The target was an HU family DNA-binding protein from Fusobacterium.

Target sequence: MIRYEIEEKLAKALRIKDLSKVNSKIKNFWEAVYEILNENGELTIEDFGKFSINQVKPKKVVSFRGNYISKPNKKIKFMVNPKFRKRVK

Starting nanobody, numbered sequentially along the chain: QVQLQESGGGLVQAGGSLRLSCVASGRTIEDDDNVWFRQAPGKERKFVAAIVFEFLMYAESVKGRFTISRDNAKNTVHLQMNSLKPEDTAVYYCHSFDHDLRINYWGKGTQVTVSS

This is the structural model for those sequences.
């Protein structure tokens, strides 16, 4: 399904006549997700799920070739809301 | 001239409730993204709750206690704040984003003080 068809379907479902407004709303939705995660490290979207950012702290790694300290990293987690999961089944 | 006016703040005891209202004038906000922010003394302004593309979004610190809603007939956004804690003390700001003109509108803020 091409991007224009997705936007058209959303416009009809949400009763929005202007497709450029639908595009703006989708863009701002993701921008809000990014900005909030960058500021707070977590975000709950009702009936959909929760995004969170976890720092993975350096740790000692034991391997057959020796030991080393892992580098810091970020992991992004998404925990699906049960209501959303029920709709998919 | 577009204006956002918050009301409903005040002093409340811990465990209490307040209902904030943000009334918009000069344009209809039904199609806007609507956000509540708060700023505690000496802190940066932080996200609280939003209506974005019909999704209700919440900071984890307020999830389950606060509810954002919009009354389109009154051109008003609300923040129902239950089980208030001293750490909820802040100035609460209403924000609206106009998708047609791509303009951000801000209210002047309303003080919420939660005493222990």
């Amino acid at each position: 399904m091409i991007r224009y068809e997705i936007e058209e379907k959303l416009a009809k479902a949400l009763r929005i006549k202007d497709l450029s407004k639908v595009n703006s709303k989708i863009k701002n939705f993701w921008e809000a997700v990014y900005e909030i995660l960058n500021e707070n490290g977590e975000l709950t979207i009702e009936d959909f799920g929760k995004f969170s950012i976890n720092q993975v702290k350096p740790k000692k790694v034991v391997s057959f070739r020796g030991n080393y300290i892992s580098k810091p990293n970020k992991k992004i987690k998404f925990m699906v809301n049960p209501k959303f999961r029920k709709r998919v089944k | 001239q577009v204006q956002l006016q918050e009301s409903g703040g005040g002093l409340v005891q811990a465990g209490g409730s307040l209902r904030l209202s943000c009334v918009a004038s000069g344009r209809t906000i039904e199609d806007d993204d609507n956000v509540w922010f708060r700023q505690a003394p000496g802190k940066e302004r932080k996200f609280v709750a939003a209506i974005v593309f019909e999704f209700l979004m919440y900071a984890e610190s307020v999830k389950g206690r606060f509810t954002i809603s919009r009354d389109n007939a009154k051109n008003t956004v609300h923040l129902q704040m239950n089980s208030l804690k001293p750490e909820d003390t802040a100035v609460y700001y209403c924000h609206s984003f106009d998708h047609d003109l791509r303009i951000n509108y801000w209210g002047k803020g309303t003080q919420v003080t939660v005493s222990s």

All structures and binding outcomes here were computed predictions, and none was measured experimentally.

The first variant was Y58R/A59P, in the binder's CDR2. Y58 had shared a backbone hydrogen bond with target T44, while A59 had no steady partner. The pair was predicted to improve binding and became the parent. R58 kept the backbone bond, lay against target T44 and formed a salt bridge with target E46, and P59 met target N40. Charge pairing and a stiffer backbone may both have helped.

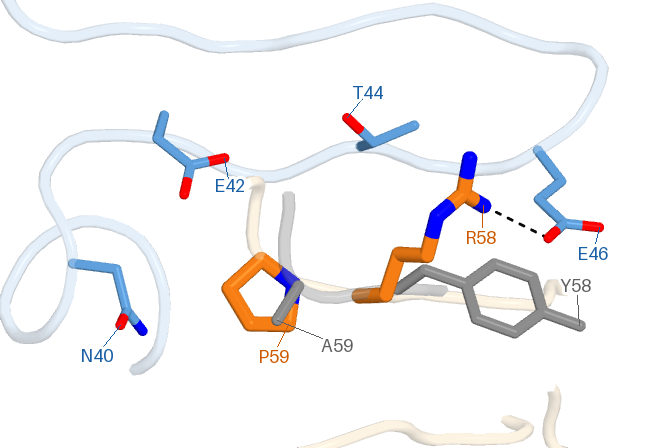
Y58R/A59P beside target N40, T44 and E46, with old side chains gray, new ones orange and target residues blue. The close-ups each come from a single predicted structure, whose polar contacts are dashed; the text follows the consensus of the predictions, so the two can differ.

F53H/H99N changed a ring resting on target L14, K25 and F29, and a CDR3 histidine touching target S24, K25 and N28. The calculation strongly disfavored it. No reliable complex emerged, so the cause was uncertain, though a polar histidine probably suited the hydrophobic patch poorly.

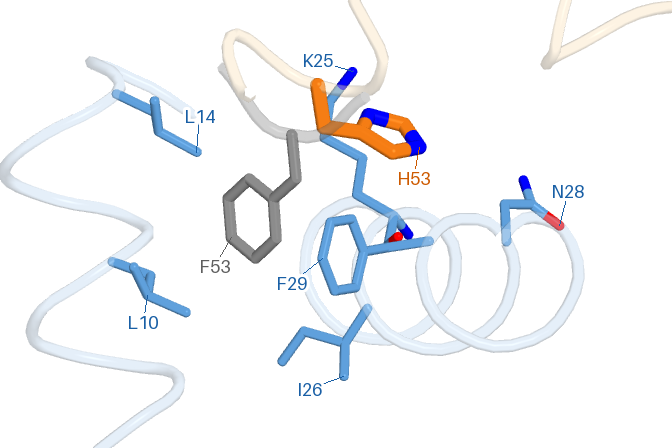
F53H near target L14, K25 and F29.

F53Y added only a hydroxyl to that same ring. It underperformed the parent in silico. Y53 hydrogen-bonded to target N28 but left L14, and binder D31 traded its salt bridge with target K21 for one with K25. The new polar bond apparently did not repay the lost hydrophobic contact.

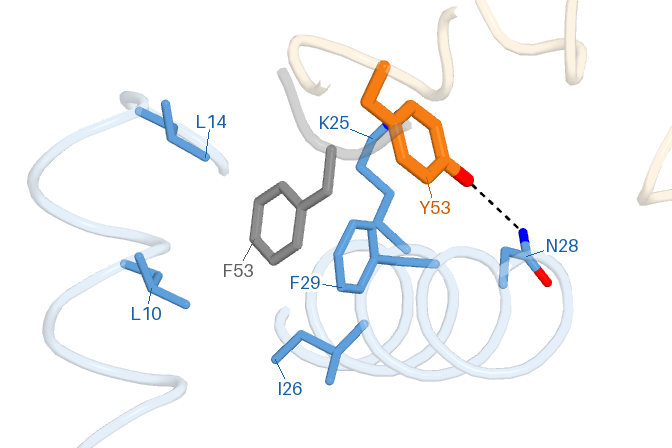
F53Y among target L14, K25, N28 and F29.

D31L/D100L replaced aspartates in CDR1 and CDR3 that both paired with target K21. The change was predicted to weaken binding. L31 lay against target K25 and L100 against target K21 and S24, but both salt bridges were gone, suggesting that these lysines preferred acidic partners.

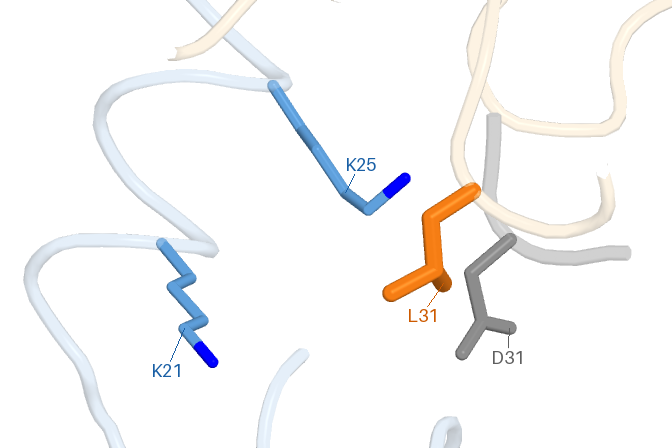
D31L beside target K21 and K25.

D33G/L56Q/R58D altered the binder's hydrogen-bond partner for target N28 and the CDR2 residues running along target T44 and E46. Predicted binding was severely impaired. G33 and Q56 only grazed the target, and D58 kept just its backbone bond. An acid facing target E46 plausibly turned attraction into repulsion, although the other losses could have mattered too.

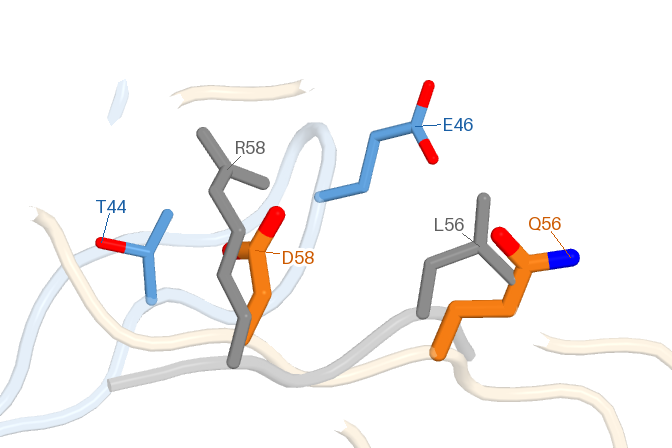
R58D and L56Q opposite target T44 and E46.

D31E/M57F/D100E lengthened both acids at target K21 and enlarged a methionine lying on target F29, L43 and I45. It fell far below the parent in silico. Without a trustworthy bound structure, no contacts explained the drop, and no single mutation could be blamed.

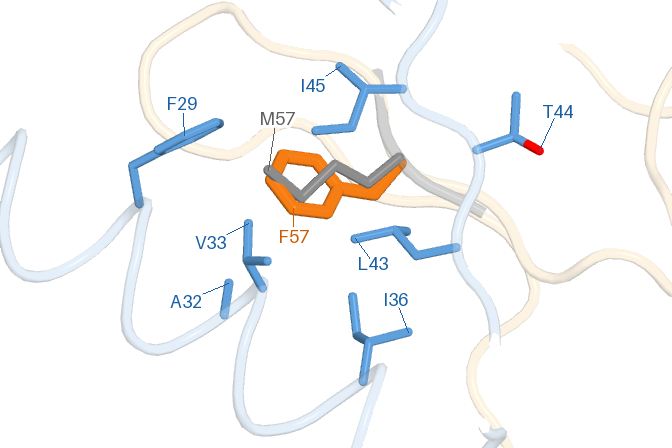
M57F facing target F29, L43 and I45.

In F55P/F97L/H99Y, the original F55 had covered target F29 and I45, while F97 and H99 both touched target N28. The variant was heavily disfavored by the calculation and could not be placed with confidence. Proline may have removed useful packing and distorted CDR2, but the CDR3 mutations were also suspects.

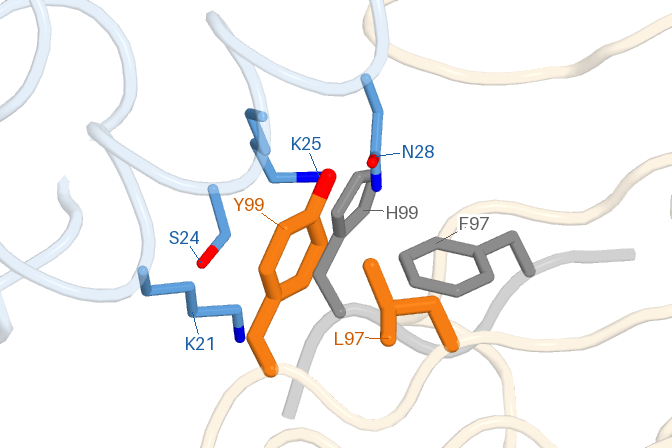
H99Y and F97L near target S24, K25 and N28.

M57F/R58Y put a ring in place of the methionine on target F29, L43 and I45, and reverted the arginine paired with target E46. It was predicted to impair binding. F57 reached target A32, V33 and I36 but left I45, while Y58 lost both the salt bridge and the backbone bond to target T44. Separation from that target strand probably outweighed the broader packing.

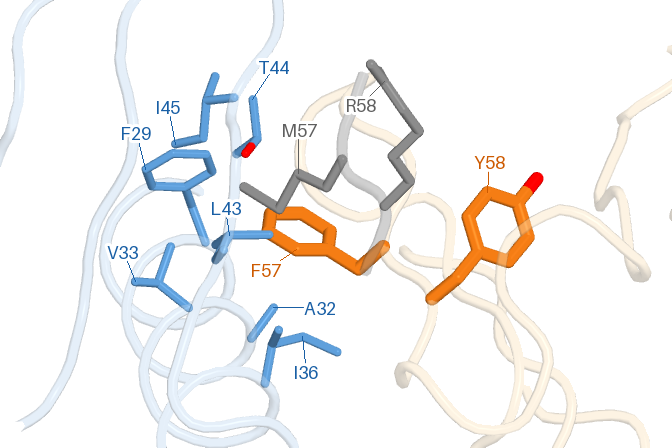
M57F/R58Y with target F29, I36, L43 and T44.

F55Y/L56T/R58K changed the ring on target F29 and I45 and the residues bonded to the backbone of target T44 and E46. The calculation disfavored it. Nearly all contacts survived, including the salt bridge, though K58 no longer rested against target T44. So small a difference did not clearly explain the result; a hydroxyl near the hydrophobic patch may have carried a cost.

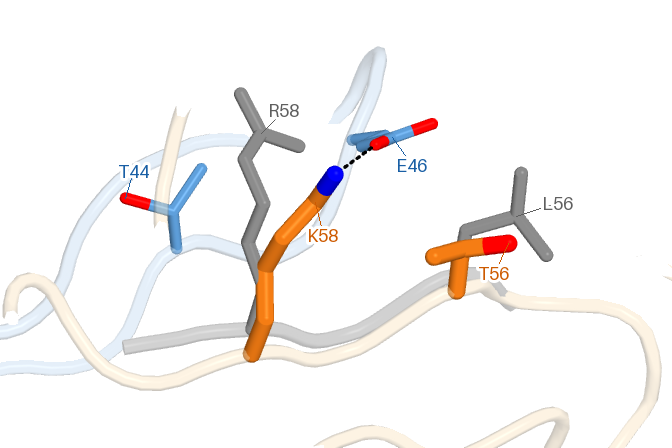
R58K and L56T along target T44 and E46.

V52L/P59H/F97N replaced a valine on target F29 and A32, the proline at target N40 and the ring at target N28. It underperformed by a wide margin in silico. No dependable binding mode was found. Crowding by the larger leucine was one possible cause, inseparable from the other mutations.

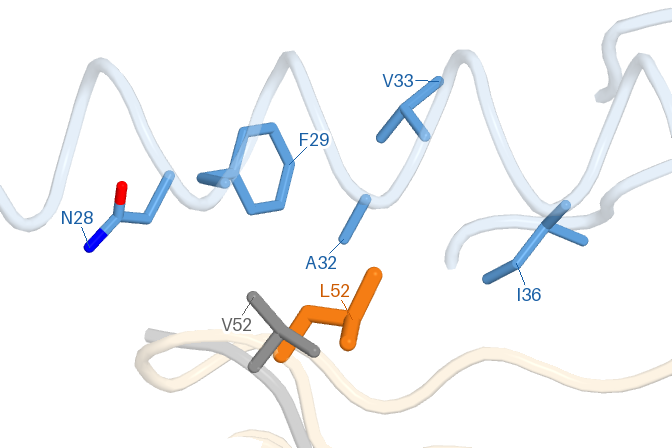
V52L next to target F29 and A32.

D33N/M57F/F97Y changed two binder residues that touched target N28, along with the methionine on target F29, L43 and I45. It was predicted to strengthen binding, and all three mutations passed into the parent. N33 kept the hydrogen bond, while Y97 had no steady contact. F57 held the methionine's partners and added target A32, V33 and I36, with binder R58 still in place. Fuller coverage of the hydrophobic surface between the target's helix and strand was a likely contributor, though M57F was never tested alone.

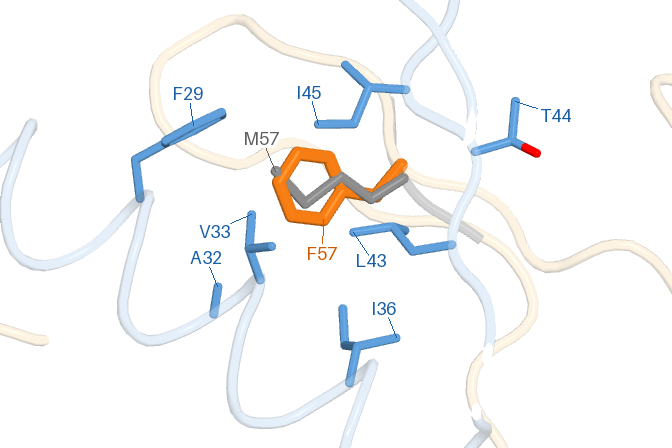
M57F against target F29, A32, V33, I36, L43 and I45.

D31S/F55P/F57W altered the acid bridging target K21 and K25 and both rings that shared target F29 and I45. Modelled binding was much weaker than for the new parent. The complex was too uncertain to interpret, leaving lost charge, a constrained backbone and an oversized tryptophan all plausible.

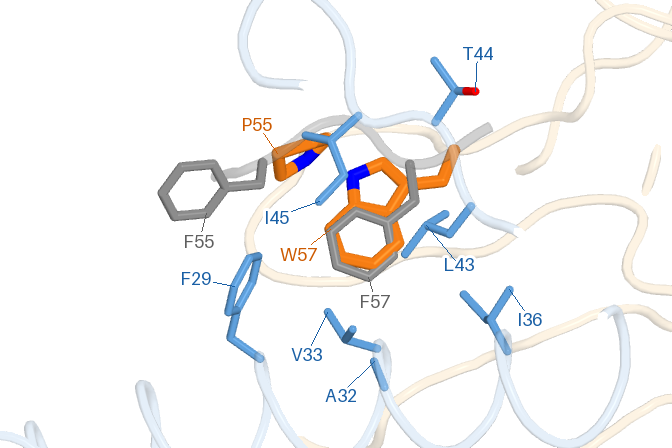
F57W and F55P near target F29, I36 and I45.

F53P/F57M removed the ring on target L14 and K25 and the ring spanning the target's helix and strand. The calculation ranked it far behind the parent, with no credible placement. Because earlier designs had docked with M57, suspicion fell more on the proline, which could have bent CDR2.

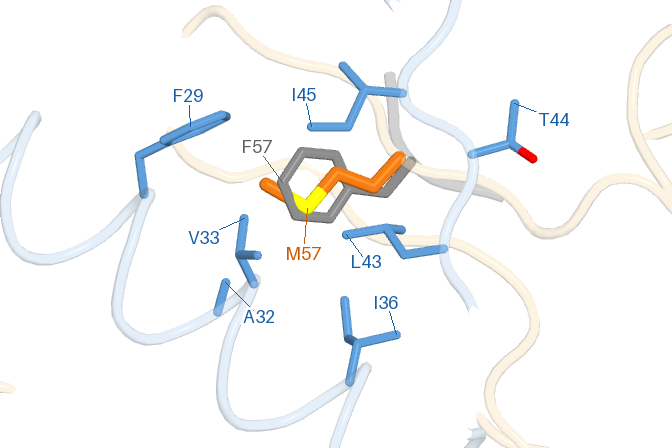
F57M beside target F29, V33, I36 and L43.

N33S/F55L shortened the side chain hydrogen-bonded to target N28 and replaced the ring on target F29 and I45. It was predicted to impair binding greatly, and its bound geometry remained unresolved. Either smaller residue may have fallen short of its partners.

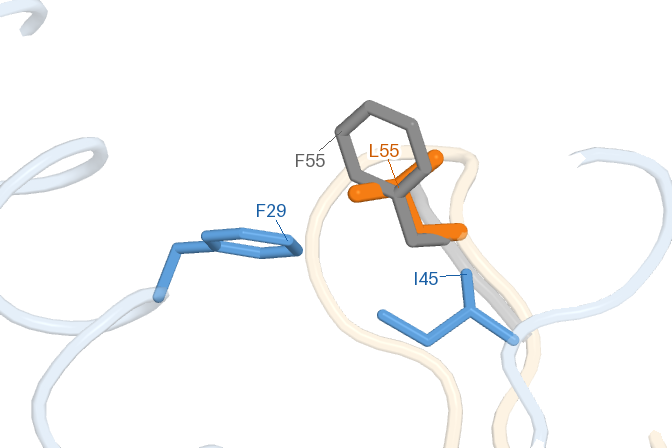
F55L, laid onto the parent's pose, near target F29 and I45.

F53L exchanged the ring touching target L14 and K25 for a branched aliphatic side chain. It outperformed the parent in silico and was carried forward. L53 retained those contacts and added target I16 and F29. Nearby, binder F55 reached target L14, while binder E30 and D100 gained salt bridges with target K17 and K21, respectively. As the only mutation, F53L earned the credit, probably because leucine stayed nonpolar while fitting this patch better than a flat ring.

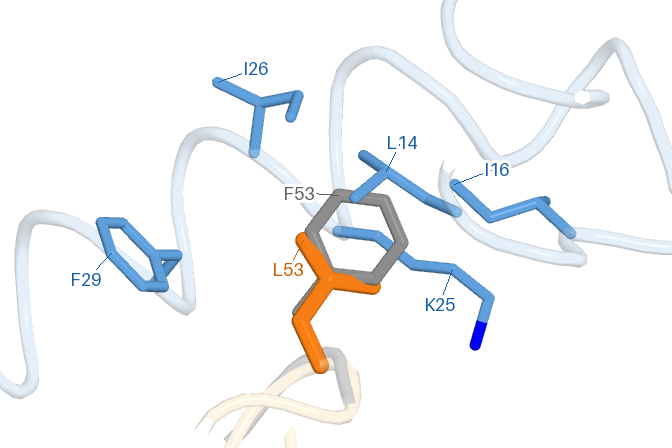
F53L among target L14, I16, K25 and F29.

D31T/L56T/Y97H replaced the acid paired with target K25, the leucine against target E46 and a tyrosine that only brushed target N28. It was predicted to weaken binding. T31 hydrogen-bonded to target K25, whose salt bridge passed to binder D98, and T56 kept its backbone bond but lost its packing. Binder E30 and L53 also let go of target K17 and I16, so several modest losses may have added up.

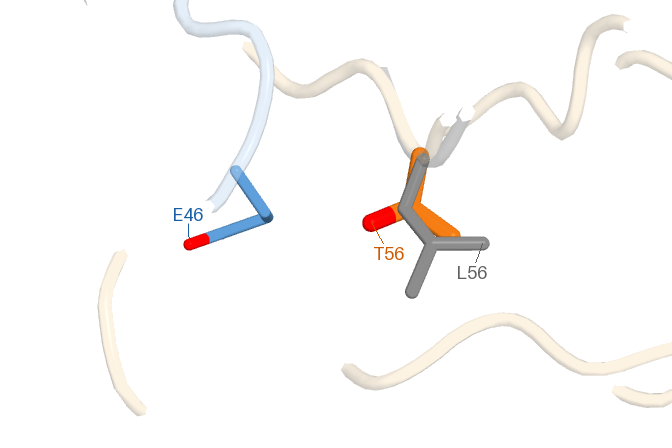
L56T beside target E46.

V52A/L53F trimmed the valine on target F29 and A32 and reverted the leucine on target L14, I16, K25 and F29. It was strongly disfavored by the calculation and yielded no convincing complex. F53 had been compatible with docking before, which suggested that losing the valine's bulk deepened the damage.

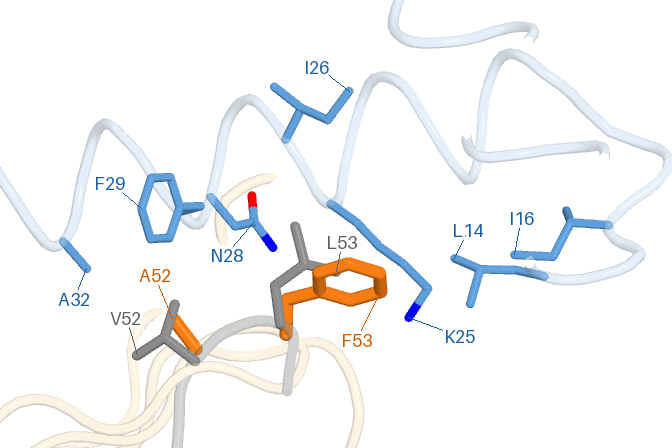
L53F and V52A near target L14, I16, F29 and A32.

V52Y/F57Y put tyrosines at two positions that shared target F29 and A32. It underperformed severely in silico, and the binder's position was uncertain. A ring was probably too large at position 52, and a hydroxyl at 57 would have faced mostly nonpolar neighbors.

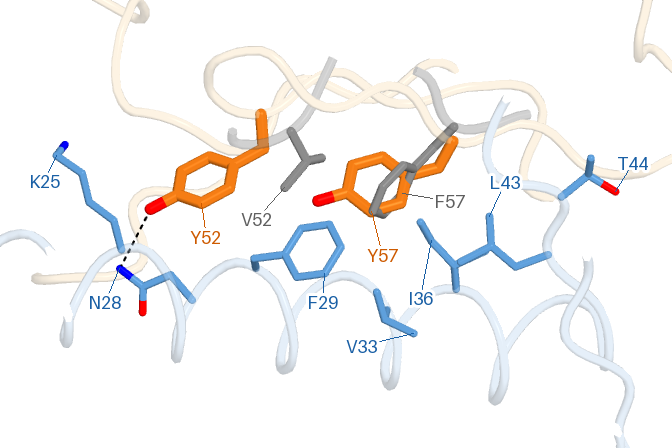
F57Y and V52Y facing target F29, V33, I36 and L43.

E54G/F55G/R58Y changed a glutamate that scarcely reached target L14, the ring on target L14, F29 and I45, and the arginine at target T44 and E46. Predicted binding dropped sharply. No reliable structure showed why, but the variant lacked both a hydrophobic anchor and a charge partner, and adjacent glycines likely loosened the loop.

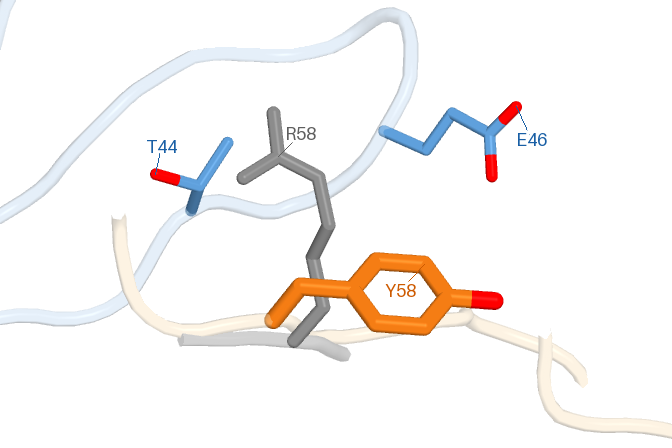
R58Y opposite target T44 and E46.

The best design overall was therefore D33N/F53L/M57F/Y58R/A59P/F97Y. It far outperformed the starting nanobody in silico, although its interface was predicted with only moderate confidence.

Final sequence: QVQLQESGGGLVQAGGSLRLSCVASGRTIEDDNNVWFRQAPGKERKFVAAIVLEFLFRPESVKGRFTISRDNAKNTVHLQMNSLKPEDTAVYYCHSYDHDLRINYWGKGTQVTVSS

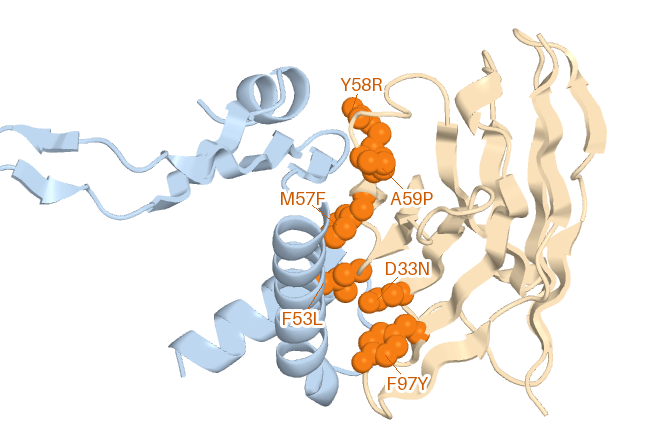
The final complex, with the target pale blue, the binder pale orange and side chains that differ from the start as orange spheres.

The predictions favored a binder whose CDR2 covered the hydrophobic surface around target F29 with closely fitted nonpolar side chains: valine at 52, leucine at 53 and phenylalanine at 55 and 57. The evidence was cleanest at 53, where single mutations placed leucine above phenylalanine and tyrosine below it. The other preferences were inferred from combined mutations.

Beside that core, the favored designs paired the backbone of binder L56 and R58 with target E46 and T44, with the arginine also answering the charge of E46. Acids at binder positions 30, 31, 60 and 100 met target K17, K25, K50 and K21, respectively. Binder N33 hydrogen-bonded to target N28, binder H99 lay against target K25 and N28, and framework F47 covered target I36.

The calculations disfavored variants that brought polar groups into the core, resized V52, put proline at 53 or 55 or glycine at 54 and 55, replaced R58, or stripped the acids facing the target's lysines. Broader hydrophobic coverage was favored only where the backbone pairing and salt bridge along the target's strand also survived.